The target was a GrpB family protein from Amycolatopsis taiwanensis.

Target sequence: MPFPDELASGLRVSAYDPGWPREFGIIAARLGKALGLLARGIDHIGSTSVPDLPAKDCVDVQVRVGELDDAPLVAAFDAIGFRLRPEPWNHTETSDGRSWSKRVFAPPAGERAANVHVRLAGSATARRNLLFRDFLRADARARTAWGQFKQRLARTATDLYDYGQIKQPATEVLMIAAEDWAQRTGWTDPSR

Starting binder sequence: SDEERQMWLDAYDAHAIFFGSSHPKMKRVRELYEKVRSGDYTEEEFEEFMDLMLEAGNLFNDND

Computed backbone of the complex, before any changes:
Amino acid sequence: MPFPDELASGLRVSAYDPGWPREFGIIAARLGKALGLLARGIDHIGSTSVPDLPAKDCVDVQVRVGELDDAPLVAAFDAIGFRLRPEPWNHTETSDGRSWSKRVFAPPAGERAANVHVRLAGSATARRNLLFRDFLRADARARTAWGQFKQRLARTATDLYDYGQIKQPATEVLMIAAEDWAQRTGWTDPSR
Amino acid sequence: SDEERQMWLDAYDAHAIFFGSSHPKMKRVRELYEKVRSGDYTEEEFEEFMDLMLEAGNLFNDND
């Protein structure tokens, strides 16, 4: 559930903002301090992690953990004002027909729009998010086509549901190419 | 349970604009929402409501 302070966002895919990596760095430093040894890694993910890729103005962060134990995770995030998203779809996700647990935290009210996704280190979904990023960082043709697709879709989709339900199968097509790229180049899975 | 039912109704209410889409699946979600809210639903209808809500909710996170 978006919190009341987050309801201003519309359906916009904007040109890449070179400030996004710096904004990620600020968030990651705060998370690293608060989580300590709970975090095995903190990744910039999603479209804002790919230079020159148009994206929604929302920084996606992945925290890789050894276990999804709510009590210490929630305590650490709460200490820096990050808020657990309560919706059921924020507690599970599907990859390759299998369900995976996750947690999603929102930034403090009024701060930079972000989603912090907490996933098991080495899980298929943690890997998938890093593969998406690394493929689009590496392949300028795929990156350009994907950016153009998202911008055109955002201008023509009737609403956020329509945007998402069209983009989802297109993402699966993109990930077929990403998996092929990973095999051809010997991409080392960094999600552990 | 009444707690689970209320959690799903709260999730719908917080995203009402998203569920206002003209897409046939979102029309079905709105129909099921009214049944679940009113208490006039079958176990199969509640399960369908949860499944459609999960599918739609996964689209709220533009995590690419």

Every structure and binding outcome described here came from computation, and none was measured.

## Step 1: position 62

The first swap was D to E at position 62, in the binder's tail, where D62 formed a salt bridge with target K167. Predicted affinity after the swap was about unchanged, and the starting sequence remained the working design. E62 only grazed target K167, Q168 and T171, but the backbone of binder N63 gained a hydrogen bond to K167, perhaps offsetting the lost bridge.

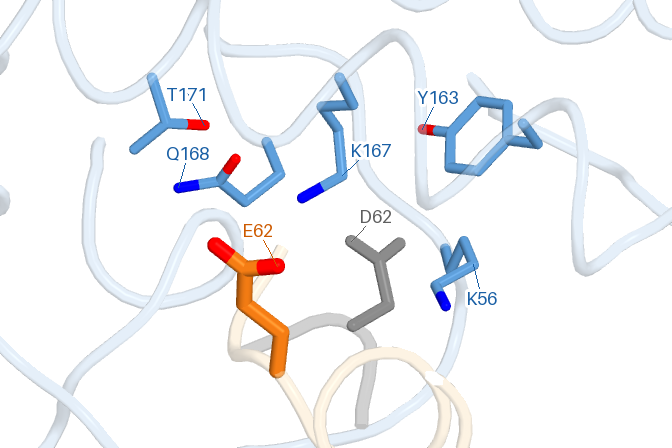
D to E at position 62 near target K167, Q168 and T171, with the old side chain gray, the new one orange and target residues blue. The close-ups each come from a single predicted structure, whose polar contacts are dashed; the text follows the consensus of the predictions, so the two can differ.

## Step 2: position 57

G to E at position 57 replaced a glycine in the binder's third helix that lay lightly against target W89. Introducing it lowered predicted affinity sharply, and it was dropped. The binder could no longer be placed with confidence. Glycine probably allowed a close approach to W89 that left no room for a long, charged side chain.

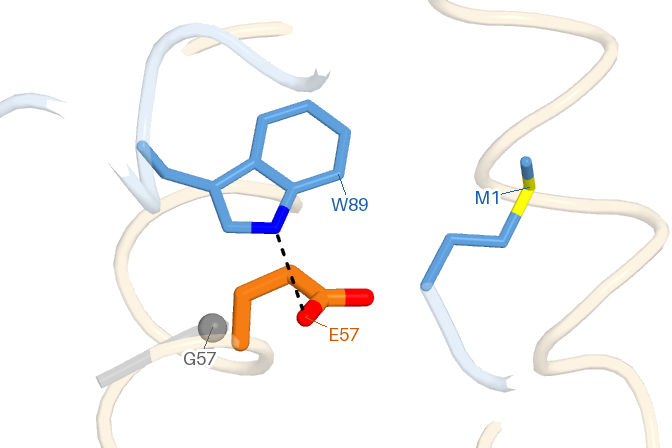
G to E at position 57, with target M1 and W89.

## Step 3: position 8

W to F at position 8 altered a first-helix residue that rested on target P88. Following the swap, the target was predicted to be bound better, and this became the working design. F8 still rested on P88, while binder M53 lost contact with target W89. The contacts did not explain the gain, though the smaller ring may have fitted more comfortably.

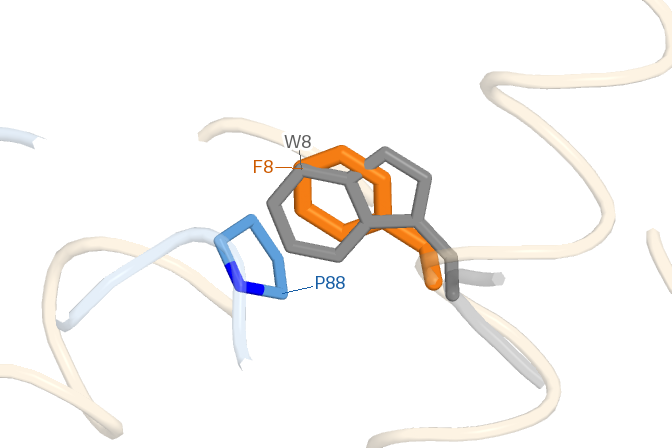
W to F at position 8, with target P88.

## Step 4: positions 7, 56 and 64

This step combined M to W at position 7, A to G at position 56 and D to Q at position 64. Binder M7 lay on target P88, A56 lay on target Y161, and D64 formed salt bridges with target K150 and K167. Computed affinity afterward was about the same, and none was kept.

W7 spread across target P86, E87, P88 and H91, whereas G56 almost lost Y161. Q64 gave up the salt bridges but touched target F132 and T171, its backbone hydrogen-bonding to S47, W146 and K150. Gains and losses may have cancelled.

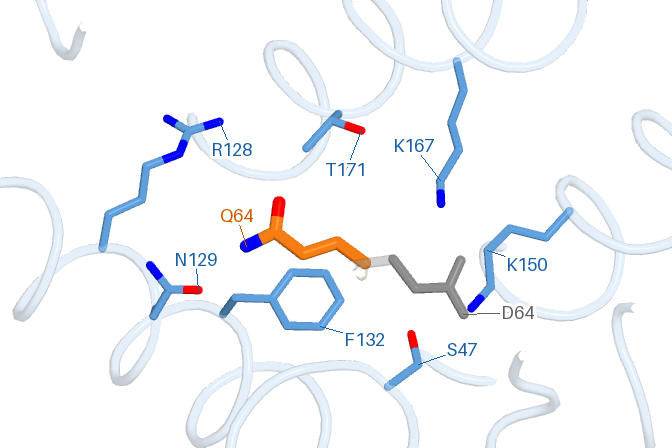
D to Q at position 64, with target S47, F132, K150, K167 and T171.

## Step 5: positions 8, 15 and 62

The swaps were F to W at position 8, H to V at position 15 and D to F at position 62. Binder F8 touched target P88, and D62 paired with target K167. Binder H15 nestled among target M1, P2, E87 and W89, hydrogen-bonding to M1 and E87. Introducing the three greatly lowered predicted affinity, and they were discarded.

W8 stayed on P88, V15 retained only M1 and W89, and F62 traded its salt bridge for contact with target N115. Losing these polar interactions and reversing step 3 could each have contributed.

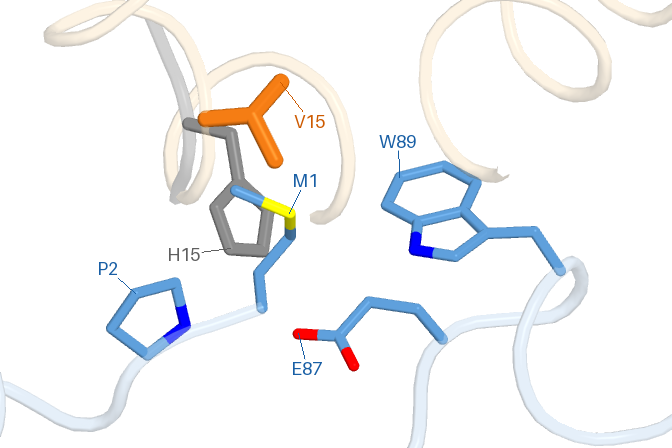
H to V at position 15, with target M1, P2, E87 and W89.

## Step 6: position 16

A to P at position 16 changed a first-helix residue with no lasting target contact. Following it, the target was expected to be bound worse, so the working design stood. P16 made no lasting contact either, but binder F18 shifted from target L160 and Y161 to W89. Proline lacks the backbone hydrogen that helices use, and here it may have distorted its neighbors.

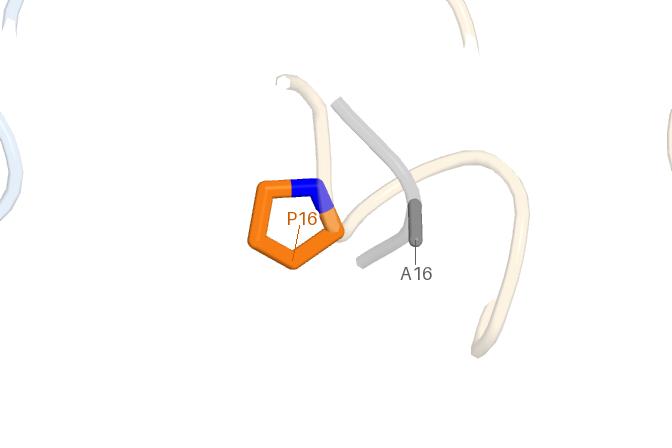
A to P at position 16, with no target residue near enough to draw.

## Step 7: position 7

M to W at position 7 was tried alone, replacing the methionine on target P88. Modelled affinity was essentially unchanged, and M7 stayed. W7 touched target E87, P88 and H91 and hydrogen-bonded to the backbone of P86. The wider footprint apparently added little to what methionine supplied.

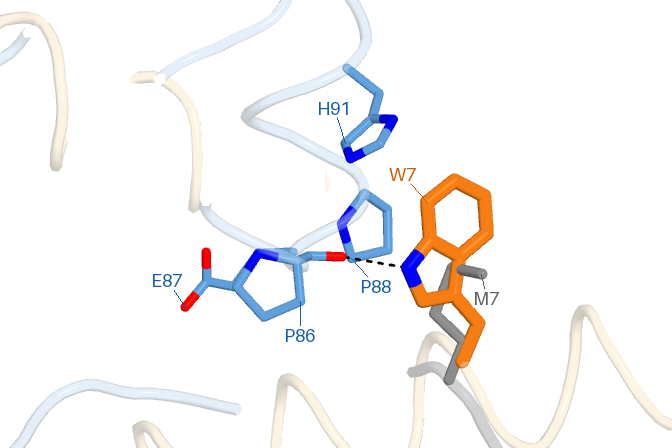
M to W at position 7, with target P86, E87, P88 and H91.

## Step 8: positions 22, 23 and 26

S to H at position 22 and H to S at position 23, in the binder's first loop, came with M to W at position 26, in its second helix. S22 skimmed target T158 and D159, H23 touched target Y161 and Q165, and M26 leaned on Y161. Introducing these swaps cut predicted affinity steeply, and none was retained. No reliable bound arrangement emerged. The surroundings of Y161 may have been disrupted, but no single swap could be blamed.

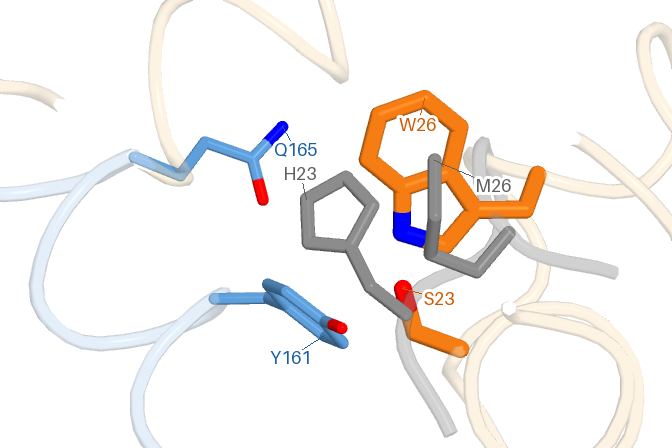
H to S at position 23 and M to W at position 26, with target Y161 and Q165.

## Step 9: positions 22, 23 and 64

This step made S to P at position 22, H to N at position 23 and D to Q at position 64. Binder S22 skimmed target T158 and D159, H23 touched Y161 and Q165, and D64 paired with K150 and K167. Following the swaps, the target was predicted to be bound better, and all three entered the working design.

P22 stayed in light contact, and N23 kept Y161. Q64 lay on target F132, its backbone bonding to S47, W146 and K150. Binder N63 exchanged a hydrogen bond to target N129 for bonds to target S47 and D60. A stiffer loop or a better-seated tail might have helped, but the swaps were not separated.

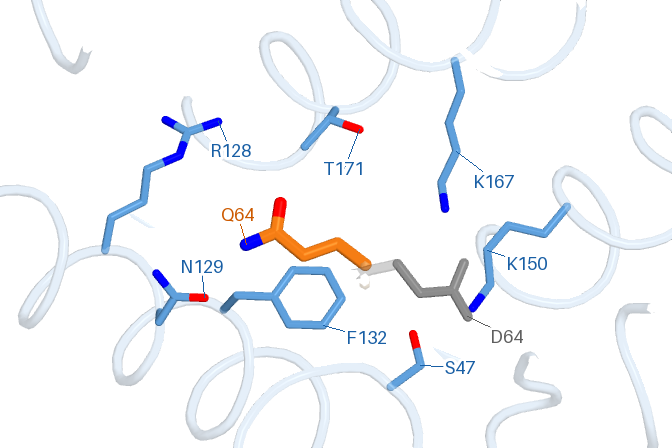
D to Q at position 64, with target S47, F132, K150 and K167.

## Step 10: position 7

M to W at position 7 was tried in the new working design, where M7 still lay on target P88. Predicted affinity held about level, and the swap was left out. W7 made the same contacts as in step 7, suggesting that this site was indifferent to extra bulk.

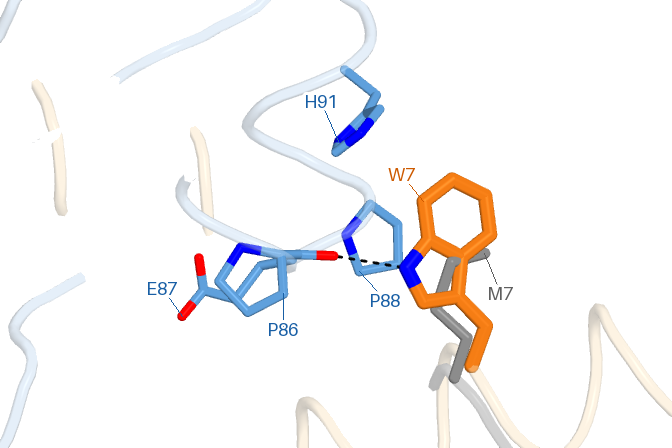
M to W at position 7, beside target P86, E87, P88 and H91.

## Step 11: positions 7, 26 and 58

M to W at position 7 accompanied M to A at position 26 and N to Q at position 58. The old residues touched target P88, target Y161 and, faintly, target W89, T92 and E93, respectively. Introducing the set roughly preserved computed affinity, and it was not adopted.

W7 repeated its contacts, A26 still reached Y161, and Q58 hydrogen-bonded to the backbone of target T94. Binder F19 replaced F18 against Y161. A long side chain at position 26 seemed dispensable in this combination.

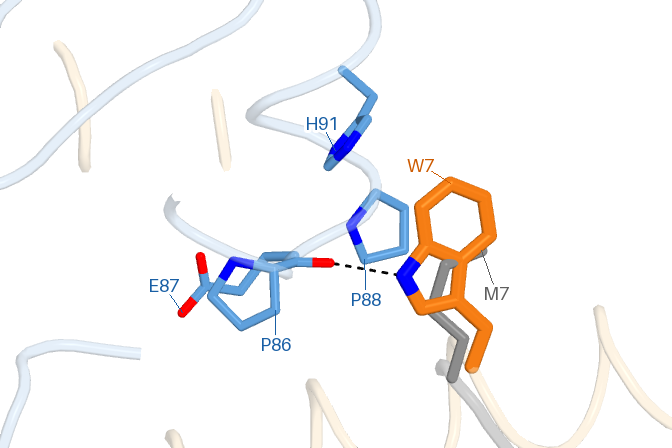
M to W at position 7, near target P86, E87, P88 and H91.

## Step 12: positions 8, 26 and 54

The swaps were F to L at position 8, M to L at position 26 and L to F at position 54. Binder F8 touched target P88, M26 touched Y161, and L54 touched P88 and W89. Following them, the target was predicted to be bound far worse, and the working design was kept.

L26 and F54 held their partners, but L8 left P88 and merely brushed W89. Binder A11 and H15 both lost target E87. Reshaping two side chains around P88 may have unseated the first helix, though neither was tested alone.

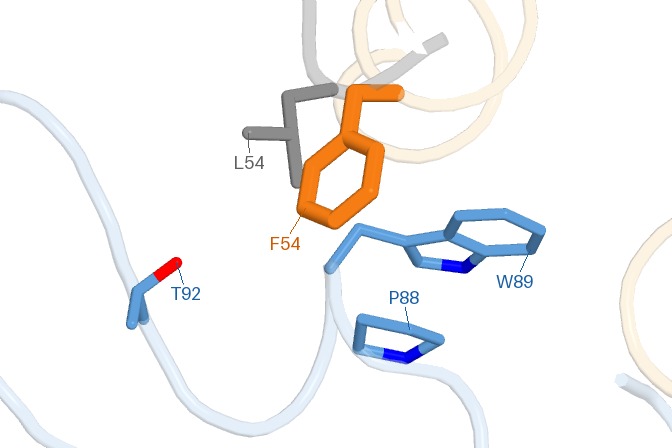
L to F at position 54, with target P88, W89 and T92.

## Step 13: position 18

F to Y at position 18 added a hydroxyl to a ring lying against target L160 and Y161. Expected affinity was about unchanged, and F18 remained. Y18 kept only L160, while binder F60 picked up Y161 and binder P22 settled on target T158, possibly compensating.

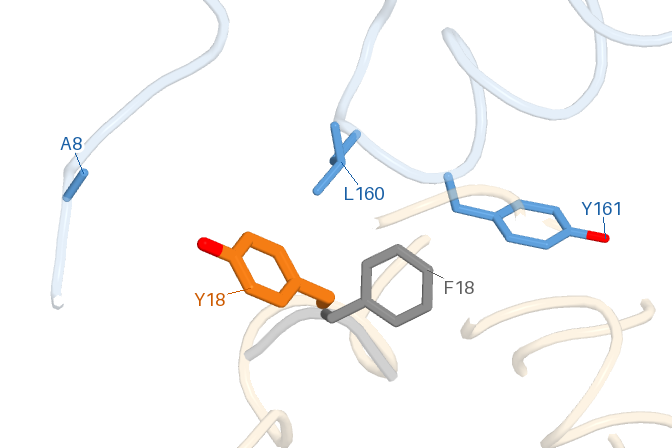
F to Y at position 18, with target L160 and Y161.

## Step 14: position 60

F to L at position 60 changed a third-helix residue that touched target M1 and L160. Introducing it raised predicted affinity, and it joined the working design. L60 kept L160 and reached target W89 instead of M1. The smaller, branched side chain probably fitted better between these two hydrophobic residues.

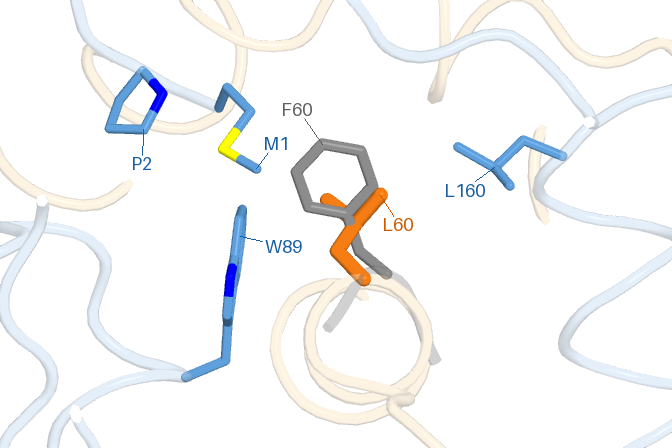
F to L at position 60, with target M1, P2, W89 and L160.

## Step 15: position 58

N to Q at position 58 lengthened a side chain that only grazed target W89 and T92. Following the swap, the target was predicted to be bound about as well, and N58 stayed. Q58 just brushed W89 and T94, so either amide seemed peripheral.

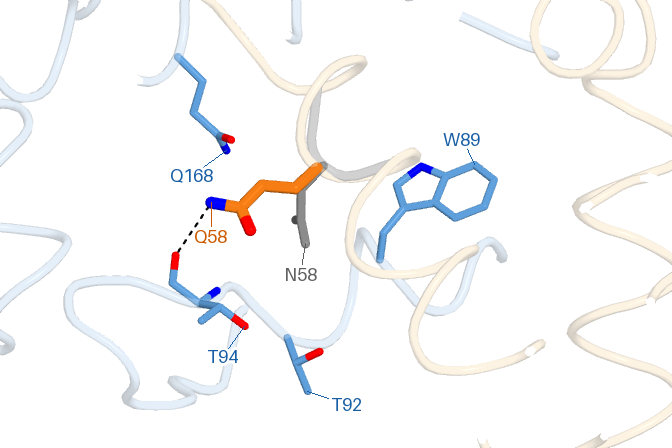
N to Q at position 58, with target W89, T92 and T94.

## Step 16: positions 7, 16 and 26

M to W at position 7 was combined with A to P at position 16 and M to A at position 26. Binder M7 touched target P88, A16 had no lasting partner, and M26 touched target Y161. Modelled affinity was about the same, and none was carried forward.

W7 made its usual contacts, A26 kept Y161, and P16 now touched target M1. Binder F19 gained Y161 and N23 bonded to target Q165, while binder L59 and L60 lost target Q168 and L160, respectively. The proline's cost in step 6 apparently depended on the surrounding sequence or was offset here.

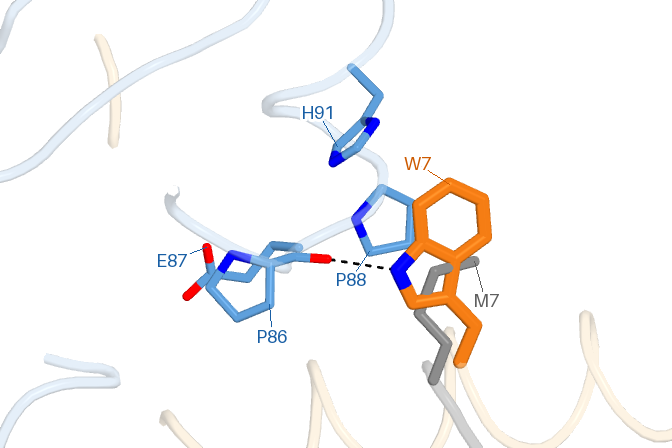
M to W at position 7, alongside target P86, E87, P88 and H91.

## Step 17: position 62

D to F at position 62 was tried alone, replacing the aspartate paired with target K167. Introducing it lowered predicted affinity, and it was set aside. F62 lay on target N115, binder N61 lost its hydrogen bond to target N90, and binder N63 lost target G46 and S47. Since glutamate had been tolerated without the salt bridge, the ring probably did harm by displacing the tail.

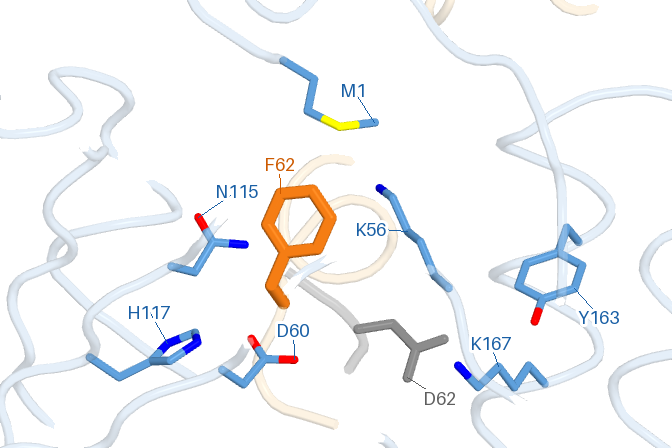
D to F at position 62, with target N115 and K167.

## What the target favored

The best design carried F8 from step 3, P22, N23 and Q64 from step 9, and L60 from step 14. It was predicted to bind far better than the starting binder, with a confidently modelled interface.

Final binder sequence: SDEERQMFLDAYDAHAIFFGSPNPKMKRVRELYEKVRSGDYTEEEFEEFMDLMLEAGNLLNDNQ

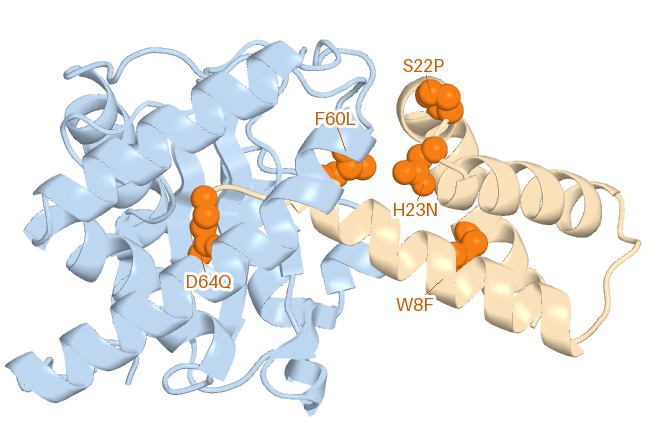
The final complex, with the target pale blue, the binder pale orange and side chains that differ from the start as orange spheres.

The predictions favored closely fitted hydrophobic side chains around two target patches. At target P88 and W89, these were binder F8, preferred over tryptophan, and L54, with G57 leaving room and H15 hydrogen-bonding to target E87. Around target L160 and Y161 lay binder F18, M26, A56 and L59, beside a loop carrying P22 and N23. Binder L60 spanned both patches and was preferred over phenylalanine.

In the binder's tail, the predictions favored polar residues: N61 against target N90, an acid at position 62 near target K167, and N63 and Q64 with their backbones bonded to target S47.

They argued against glutamate at binder position 57, phenylalanine at 62 and, depending on context, proline at 16. Valine at 15, tryptophan at 26, leucine at 8 and phenylalanine at 54 were suspect only as members of poorly performing combinations. Extra bulk at positions 7 and 58 brought no predicted benefit.